Scientist: What are we working with?

The target, tRNA (guanine-N(7)-)-methyltransferase from Brachyspira: MRNLNLDEAILSEYLLDDFNSEDSSIIENELQKRLSDYEIRELEIGCGNGKFIVELAMNNKDKYFVGIEYSYKAAKKAVSKAYKRNIKNLTIIFGEANNVIEKYLRGKYYFDKIYLNFPDPWPKKKHAHRRIFTRVFLDKMHTILKDDGIFYSVTDDDNYALEIMNPIYKEAENFKNVLDSEYVHKLEGYGVTLYEEKMRAVGHNIYFFAHSKNI

The starting design, a 94-residue minibinder: SSDDDDKLDKIIAEILDIVEKKLIEIGQYLKKLKDKGYDKKKLKEYSDINKKMMYKMMPMQDDVKDGFDVDLDDLQKLVDEVIEKYNEIKKLAN

Predicted complex (target, then binder):
């Protein structure tokens, strides 16, 4: 089959490898080079195989897109999709989201939109501490979101949706809801419609949240 | 050859379409069981399994569409799991 052999030149055009980097200045310098000419920047945390973020980049050439992905296999697929479409406005950072944000983004870059699509719910109670939607994570989001930016969260897990609505999140005082209700089950124009339809077809709700900074 | 790869891709895509249809049917059987007052804890367990199977299937559909190889051992494991749960849940619902 067409199992793509991505050479180093193609990988380095799109991928910045924080897991295996010995010198953070290389990634810092490359981000500065790539992002400096773009007024509008958007971030996807956990971009997976790039289905969402590559489509956004292809349709919005005046914006720059950054994806953070933990899985090397997924990140390579995202690079392959970007390469096939000759994308010029996308970087994939292979790394852990909290570390990447702290090392390279905080205090340096501000995003118009940040997307957290279908984060792992960690359904067993003993794994609940691994959920990304924590106060520490939200504080980091606050530092890299523009004052008029929007943070989107999407989940199909009822328990995770309850955590987003939890008063602890609201009591962080860093974010305010921008929807007419605390969530909606459908957000027009949001790019996960096909996955949304498939999850509904098997009987699962989709929860969309949108928050801006509380100044 | 290119022709052989195209035929394999079509077969894999057809298998994944069948898998998706069965996952949807499982969802319908689970709704039927819920309407009959079946055990809520068991329904949650089946629903979570069905969701996990859908999440395994969807990346394979994307891979076929994007020209990436689908791991045939992973596909076989998914098909076996779906058949097992489909038959189990269908029997309970009928």
């Amino acid at each position: 089959m067409r199992n793509l052999n991505l050479d180093e030149a193609i990988l380095s055009e799109y991928l910045l490898d924080d897991f295996n980097s010995e010198d953070s200045s290389i990634i810092e310098n490359e981000l500065q080079k790539r992002l400096s000419d773009y007024e509008i920047r958007e971030l996807e945390i956990g971009c997976g195989n790039g289905k969402f973020i590559v489509e956004l980049a292809m349709n919005n050439k005046d914006k720059y897109f950054v994806g953070i992905e933990y899985s090397y296999k997924a990140a390579k697929k995202a690079v392959s999709k970007a390469y096939k479409r000759n994308i010029k406005n996308l970087t994939i950072i292979f790394g852990e989201a909290n570390n990447v944000i702290e090392k390279y983004l905080r205090g340096k870059y501000y995003f118009d939109k940040i997307y957290l699509n279908f984060p792992d719910p960690w359904p067993k109670k003993k794994h609940a501490h691994r959920r990304i939607f924590t106060r520490v994570f939200l504080d980091k989001m606050h530092t890299i979101l523009k004052d008029d930016g929007i943070f989107y969260s999407v989940t199909d897990d009822d328990n995770y949706a309850l955590e987003i609505m939890n008063p602890i999140y609201k009591e962080a005082e860093n974010f305010k809801n921008v929807l007419d209700s605390e969530y909606v089950h459908k957000l027009e124009g949001y790019g996960v419609t096909l996955y949304e339809e498939k999850m509904r077809a098997v009987g699962h709700n989709i929860y969309f949240f949108a928050h801006s900074k509380n100044i | 050859s290119s022709d052989d790869d195209d035929k394999l891709d079509k077969i894999i895509a057809e298998i994944l379409d069948i898998v998706e249809k069965k996952l949807i049917e499982i969802g319908q059987y689970l709704k039927k069981l819920k309407d009959k007052g079946y055990d809520k804890k068991k329904l949650k367990e089946y629903s979570d399994i069905n969701k996990k199977m859908m999440y395994k299937m969807m990346p394979m559909q994307d891979d076929v569409k994007d020209g990436f190889d689908v791991d045939l051992d992973d596909l076989q494991k998914l098909v076996d799991e779906v058949i097992e749960k489909y038959n189990e849940i269908k029997k309970l619902a009928n």

Colleague: The binder's second helix supplies most of the interface. Its Met54 and Met58 lie on a helical target patch formed by Tyr195, Lys198, Met199 and Val202. On one side, binder Lys51 and Tyr55 reach target loop residues His204 and Asp156. On the other, binder Asp62, Asp63 and Asp66 pair with target Lys51, Lys77 and Lys81. All structures and outcomes here are computed predictions, untested by experiment.

Scientist: How does G27W/K51S/M58F fare?

Colleague: It ranks worse than the start, and the binder cannot be placed reliably. Originally, Gly27 in its first helix grazes target Val202, its Lys51 meets target His204, and its Met58 covers the helical patch. Crowding or lost packing could be responsible, but the effects cannot be separated.

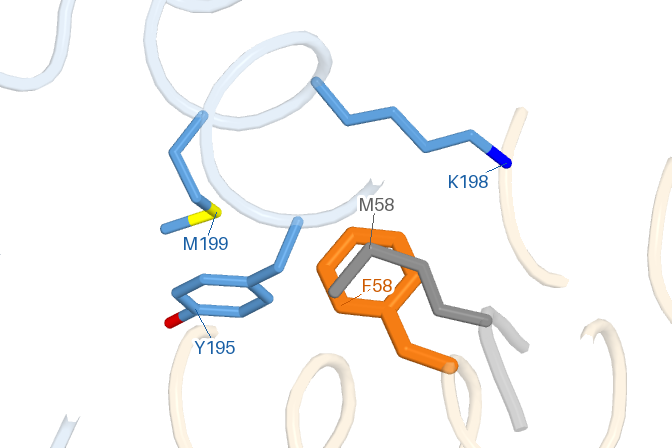
M58F beside target Tyr195, Lys198 and Met199, with the old side chain gray, the new one orange and target residues blue. In every panel, a dashed line is a polar contact in that particular model; a bond that most other predictions lack is treated as absent in the text.

Scientist: What about M58Y alone?

Colleague: That also ranks worse. Binder Met58 rests against target Tyr195, Lys198 and Met199, whereas the tyrosine candidate has no dependable placement. Its hydroxyl may be a poor match for this largely nonpolar surface.

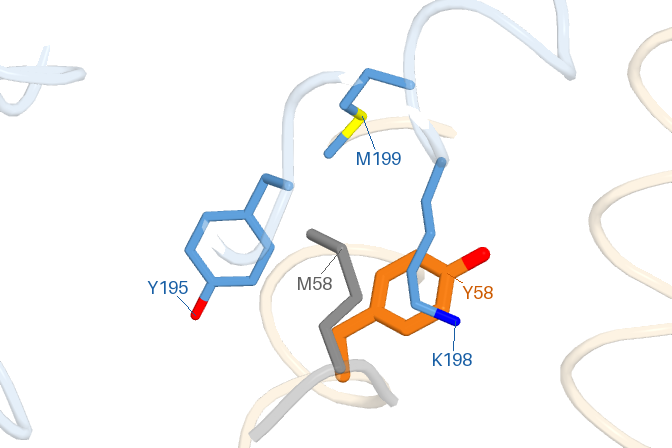
M58Y with target Tyr195, Lys198 and Met199.

Scientist: And D5L/D9L/V64Y?

Colleague: The ranking is about the same, so the start remains the current lead. Binder Asp9 gives up a salt bridge to target Arg2, and none of the new side chains keeps a consistent contact. That bridge appears dispensable.

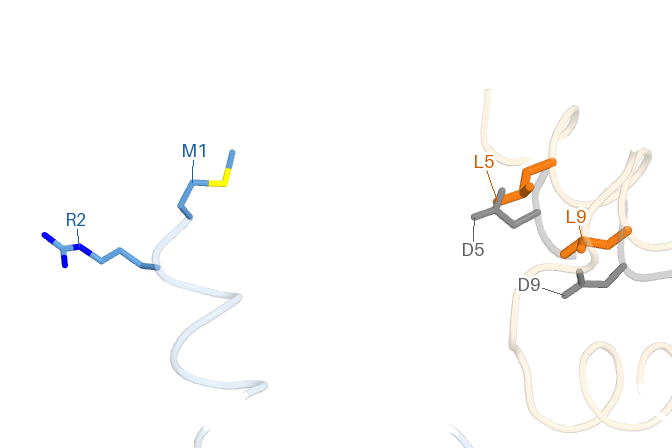
D9L and D5L with target Met1 and Arg2.

Scientist: What does N50H do?

Colleague: It ranks better and becomes the current lead. In the binder's second helix, Asn50 only brushes target Val202. Histidine lies against both Val202 and target His204, and hydrogen-bonds to the latter. A ring with polar nitrogens plausibly suits this meeting of nonpolar and polar surfaces. Binder Asp62 also gains packing against target Tyr195.

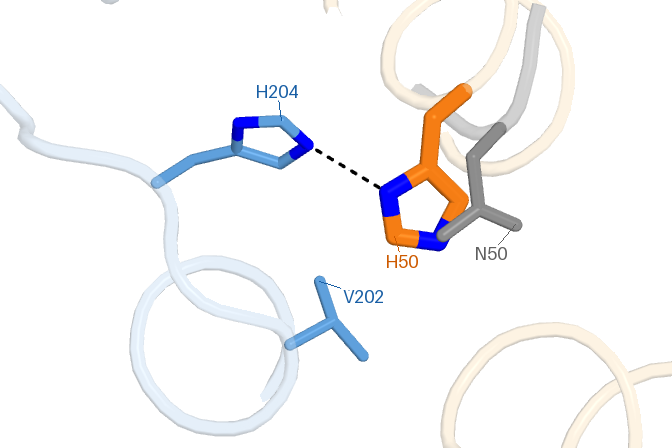
N50H with target Val202 and His204.

Scientist: From there, how does H50L/M54W/Y55V do?

Colleague: It ranks far worse, with no trustworthy placement. It removes the side chains that hydrogen-bond to target His204 and Asp156, and puts a bulky ring where binder Met54 fits against target Lys198, Met199 and Val202. Any of these could matter.

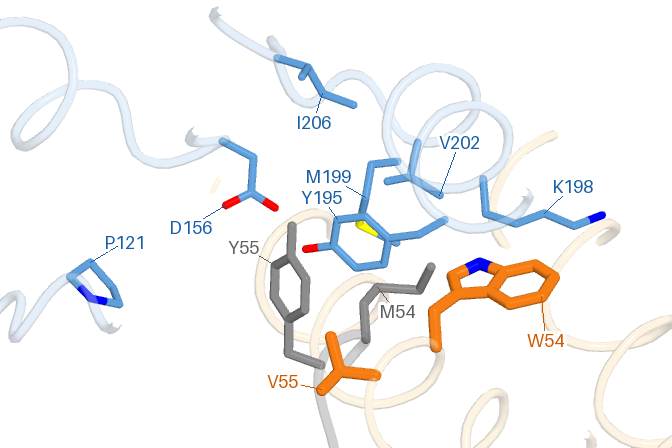
M54W and Y55V with target residues including Asp156, Lys198, Met199 and Val202.

Scientist: And D9E/L23I/M58L?

Colleague: This candidate ranks far worse too. Binder Leu58 keeps target Tyr195 and Lys198 but misses Met199, perhaps because its branched chain has less reach. In the first helix, binder Glu9 loses the bridge to target Arg2, and Ile23 makes no lasting contact. Losing that bridge is tolerated in D5L/D9L/V64Y, so suspicion falls more on the other two substitutions.

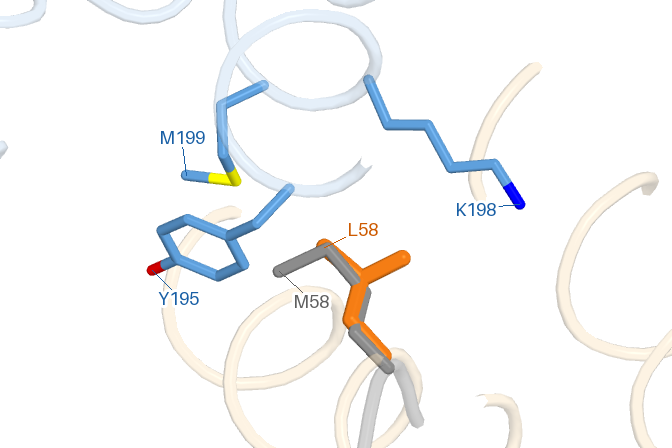
M58L with target Tyr195, Lys198 and Met199.

Scientist: What happens with M58F by itself?

Colleague: It ranks about level with the current lead and is not adopted. Phenylalanine covers target Tyr195, Lys198 and Met199 just as methionine does, so an entirely nonpolar ring seems acceptable here.

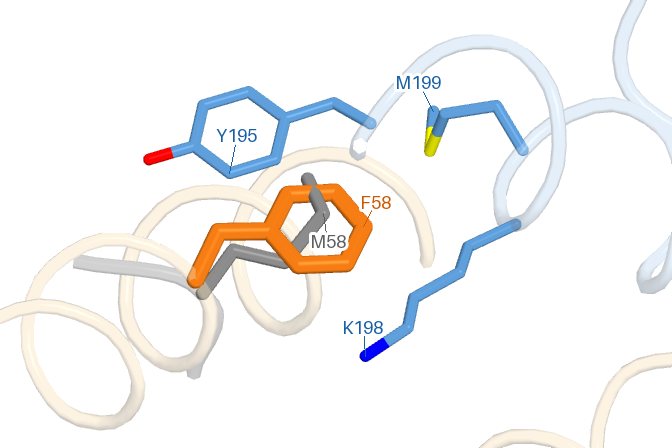
M58F with target Tyr195, Lys198 and Met199.

Scientist: And the pair M58F/D62E?

Colleague: Together they rank worse. Binder Phe58 keeps the same partners. Glu62, a turn further along, preserves the salt bridge to target Lys51 but loses aspartate's hydrogen bond and packing with target Tyr195. Since M58F alone is neutral, the longer acid is the likely cost.

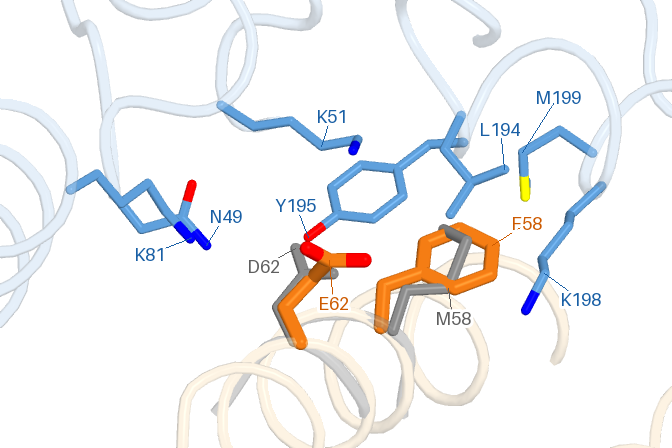
D62E and M58F with target residues including Lys51, Tyr195 and Met199.

Scientist: How about Y55F?

Colleague: There is no real change in rank, and the current lead stays. Removing the hydroxyl removes a hydrogen bond to target Asp156, but the ring still meets Asp156 and Met199 and adds target Phe118. The packing may compensate, or the bond may contribute little.

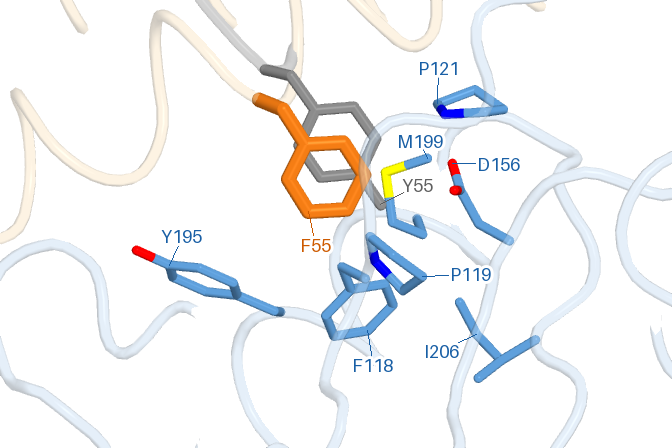
Y55F with target residues including Phe118, Asp156 and Met199.

Scientist: And L8R/E20D/Y55F?

Colleague: That combination ranks worse. Binder Arg8 merely skims target Met1, Asp20 keeps the bridge to target Lys198, and Phe55 now meets target Tyr195 instead of Met199. Binder Asp62 also loses its hold on Tyr195. With Y55F neutral alone, the first-helix substitutions may be shifting how the binder sits.

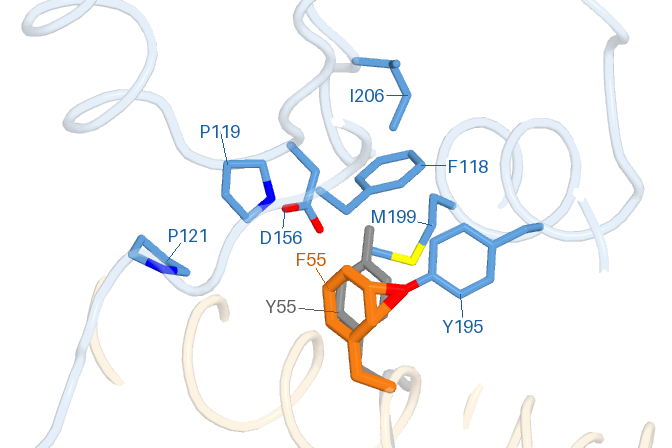
Y55F with target residues including Phe118, Asp156, Tyr195 and Met199.

Scientist: What comes of H50M/D62S?

Colleague: It ranks far worse. Binder Met50 still lies against target Val202 and His204, but without histidine's hydrogen bond. The short, neutral Ser62 loses both the bridge to target Lys51 and the contacts with Tyr195. New interactions elsewhere apparently cannot offset these combined losses.

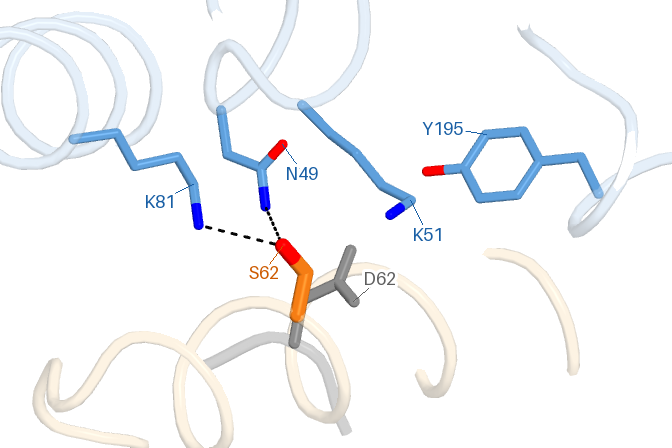
D62S with target Asn49, Lys51, Lys81 and Tyr195.

Scientist: And Q61V?

Colleague: Valine ranks worse. Binder Gln61 only grazes target Lys198 in the current lead, and Val61 only grazes target Leu194, so direct contacts explain little. Beta-branched valine favors helices less and may disturb the second helix: binder Tyr55 loses target Met199, and binder Asp62 loses target Tyr195.

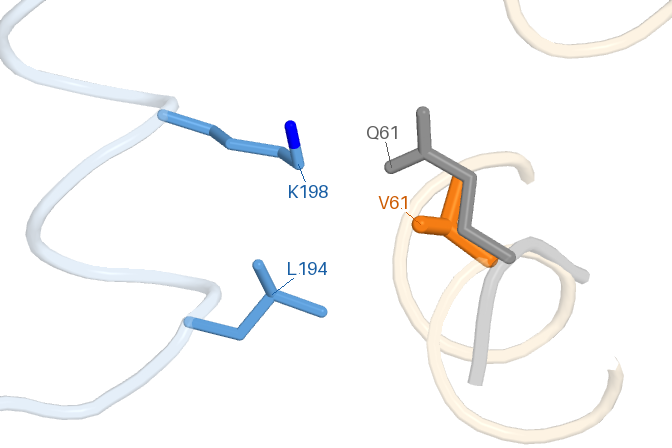
Q61V with target Leu194 and Lys198.

Scientist: Where does G27A/D62E land?

Colleague: It ranks worse than the current lead. Binder Ala27 makes fuller contact with target Val202 than glycine does, while binder Ile24 leaves it. Glu62 keeps the bridge to target Lys51 and hydrogen-bonds to target Asn49, but again abandons Tyr195. The glutamate is the likelier cause, though it is not isolated.

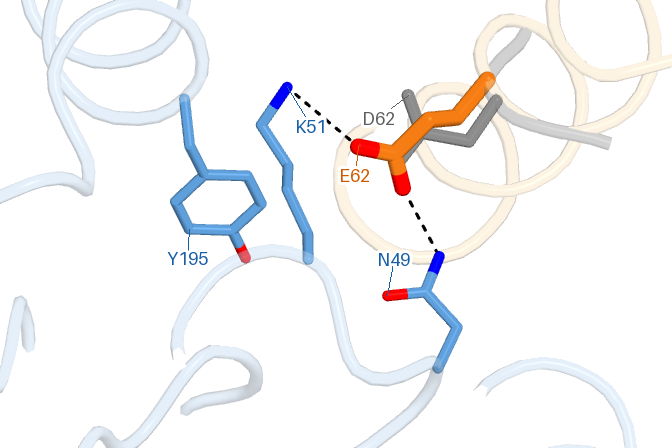
D62E with target Asn49, Lys51 and Tyr195.

Scientist: And Y29F/D62E/A93V?

Colleague: This one also ranks worse. Binder positions 29 and 93 have no stable target contact before or after. Glu62 now touches target Tyr195 and bonds to Asn49, but lacks the Tyr195 hydrogen bond and the bridge to target Lys51. Three setbacks with glutamate suggest that length matters here as well as charge.

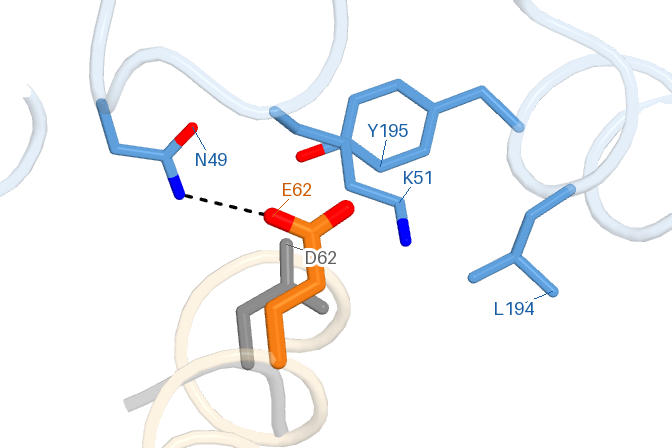
D62E with target Asn49, Lys51, Leu194 and Tyr195.

Scientist: What about L23P/F68L?

Colleague: It ranks far worse. Phe68, in a binder loop, spans target Leu4, Lys77 and Ser80, while leucine reaches only Lys77. Proline lacks a backbone hydrogen-bond donor and may distort the first helix. Binder Met54, Tyr55 and Met58 each lose a contact on the helical patch as well. Either substitution could contribute.

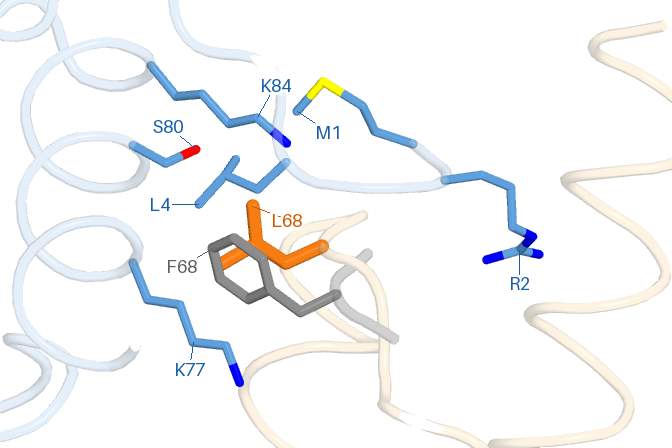
F68L with target residues including Leu4, Lys77 and Ser80.

Scientist: And K51R/E81N?

Colleague: It ranks better and takes over as the current lead. Binder Lys51 hydrogen-bonds to the backbone of target Asp156. Arginine instead forms a salt bridge with that residue, keeps the packing against target Asp156, Met199 and His204, and adds Pro121. Its broad, charged tip probably explains the gain, since binder position 81 in the third helix makes no regular contact, although the two are not tested separately. Binder Asp62 loses its bridge to target Lys51 and its hydrogen bond to Tyr195, so neither seems indispensable.

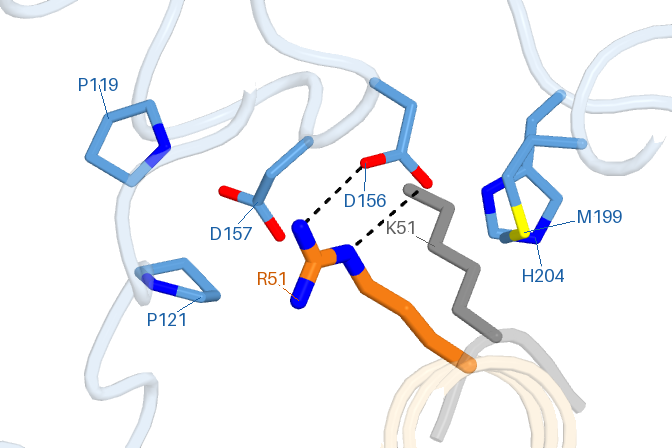
K51R with target residues including Pro121, Asp156, Met199 and His204.

Scientist: How does G27A/M58F/P59F fare?

Colleague: This candidate ranks better, and all three substitutions are kept. Binder Ala27 settles against target Val202. Phe58 keeps target Leu194, Tyr195 and Lys198, trading Met199 for target Lys51. Phe59 gives up proline's contact with Leu194 and only brushes target Asn49 and Lys51, so any benefit there may come from removing a proline from the helix. Binder His50 also regains its hydrogen bond to target His204. No single substitution can take the credit.

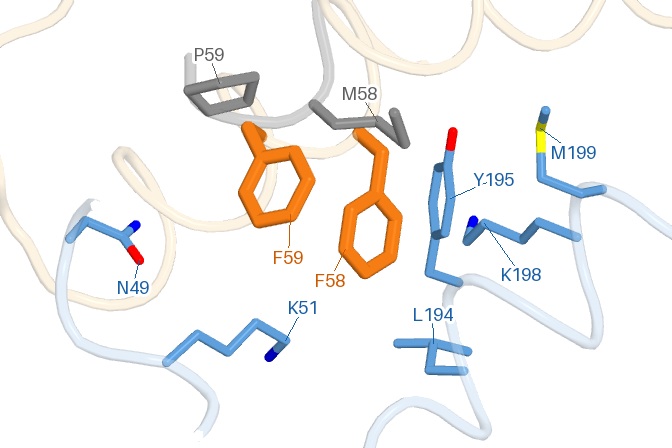
M58F and P59F with target Asn49, Lys51, Leu194, Tyr195, Lys198 and Met199.

Scientist: Which design is best overall?

Colleague: That one, carrying G27A/N50H/K51R/M58F/P59F/E81N. It ranks far better than the start, and its interface is predicted with confidence.

Its sequence: SSDDDDKLDKIIAEILDIVEKKLIEIAQYLKKLKDKGYDKKKLKEYSDIHRKMMYKMFFMQDDVKDGFDVDLDDLQKLVDNVIEKYNEIKKLAN

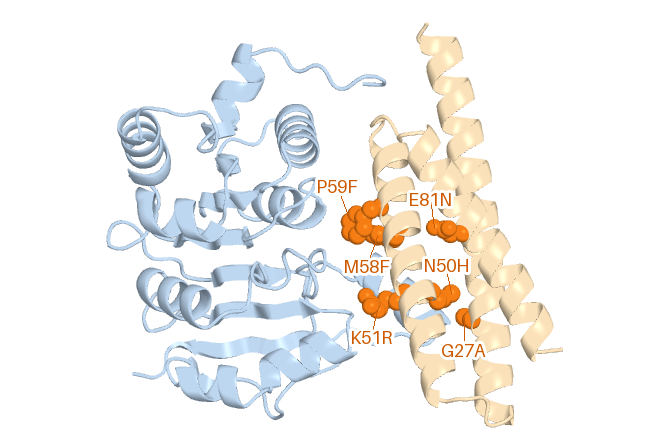
The final complex, with the target pale blue, the binder pale orange and side chains that differ from the start as orange spheres.

Scientist: So what does this target want from a binder?

Colleague: The predictions favor a helix with a nonpolar middle and complementary charges on either side. Binder Met54, an aromatic ring at 55, and methionine or phenylalanine at 58 cover the target patch from Leu194 to Val202, with a small Ala27 alongside. Histidine at binder position 50, the only gain traced to a single substitution, suits target Val202 and His204. Arginine at 51 matches target Asp156 and Asp157. At the other end, binder Asp62, Asp63 and Asp66 meet the target's lysines, and binder Phe68 lies across target Lys77, Ser80 and Lys81.

The predictions disfavor tyrosine at binder position 58, valine at 61 and, by repeated association, glutamate at 62. Tryptophan at 27 or 54, proline in the first helix, leucine at 58 and smaller side chains at 55, 62 or 68 also call for caution, though that evidence comes only from combined substitutions.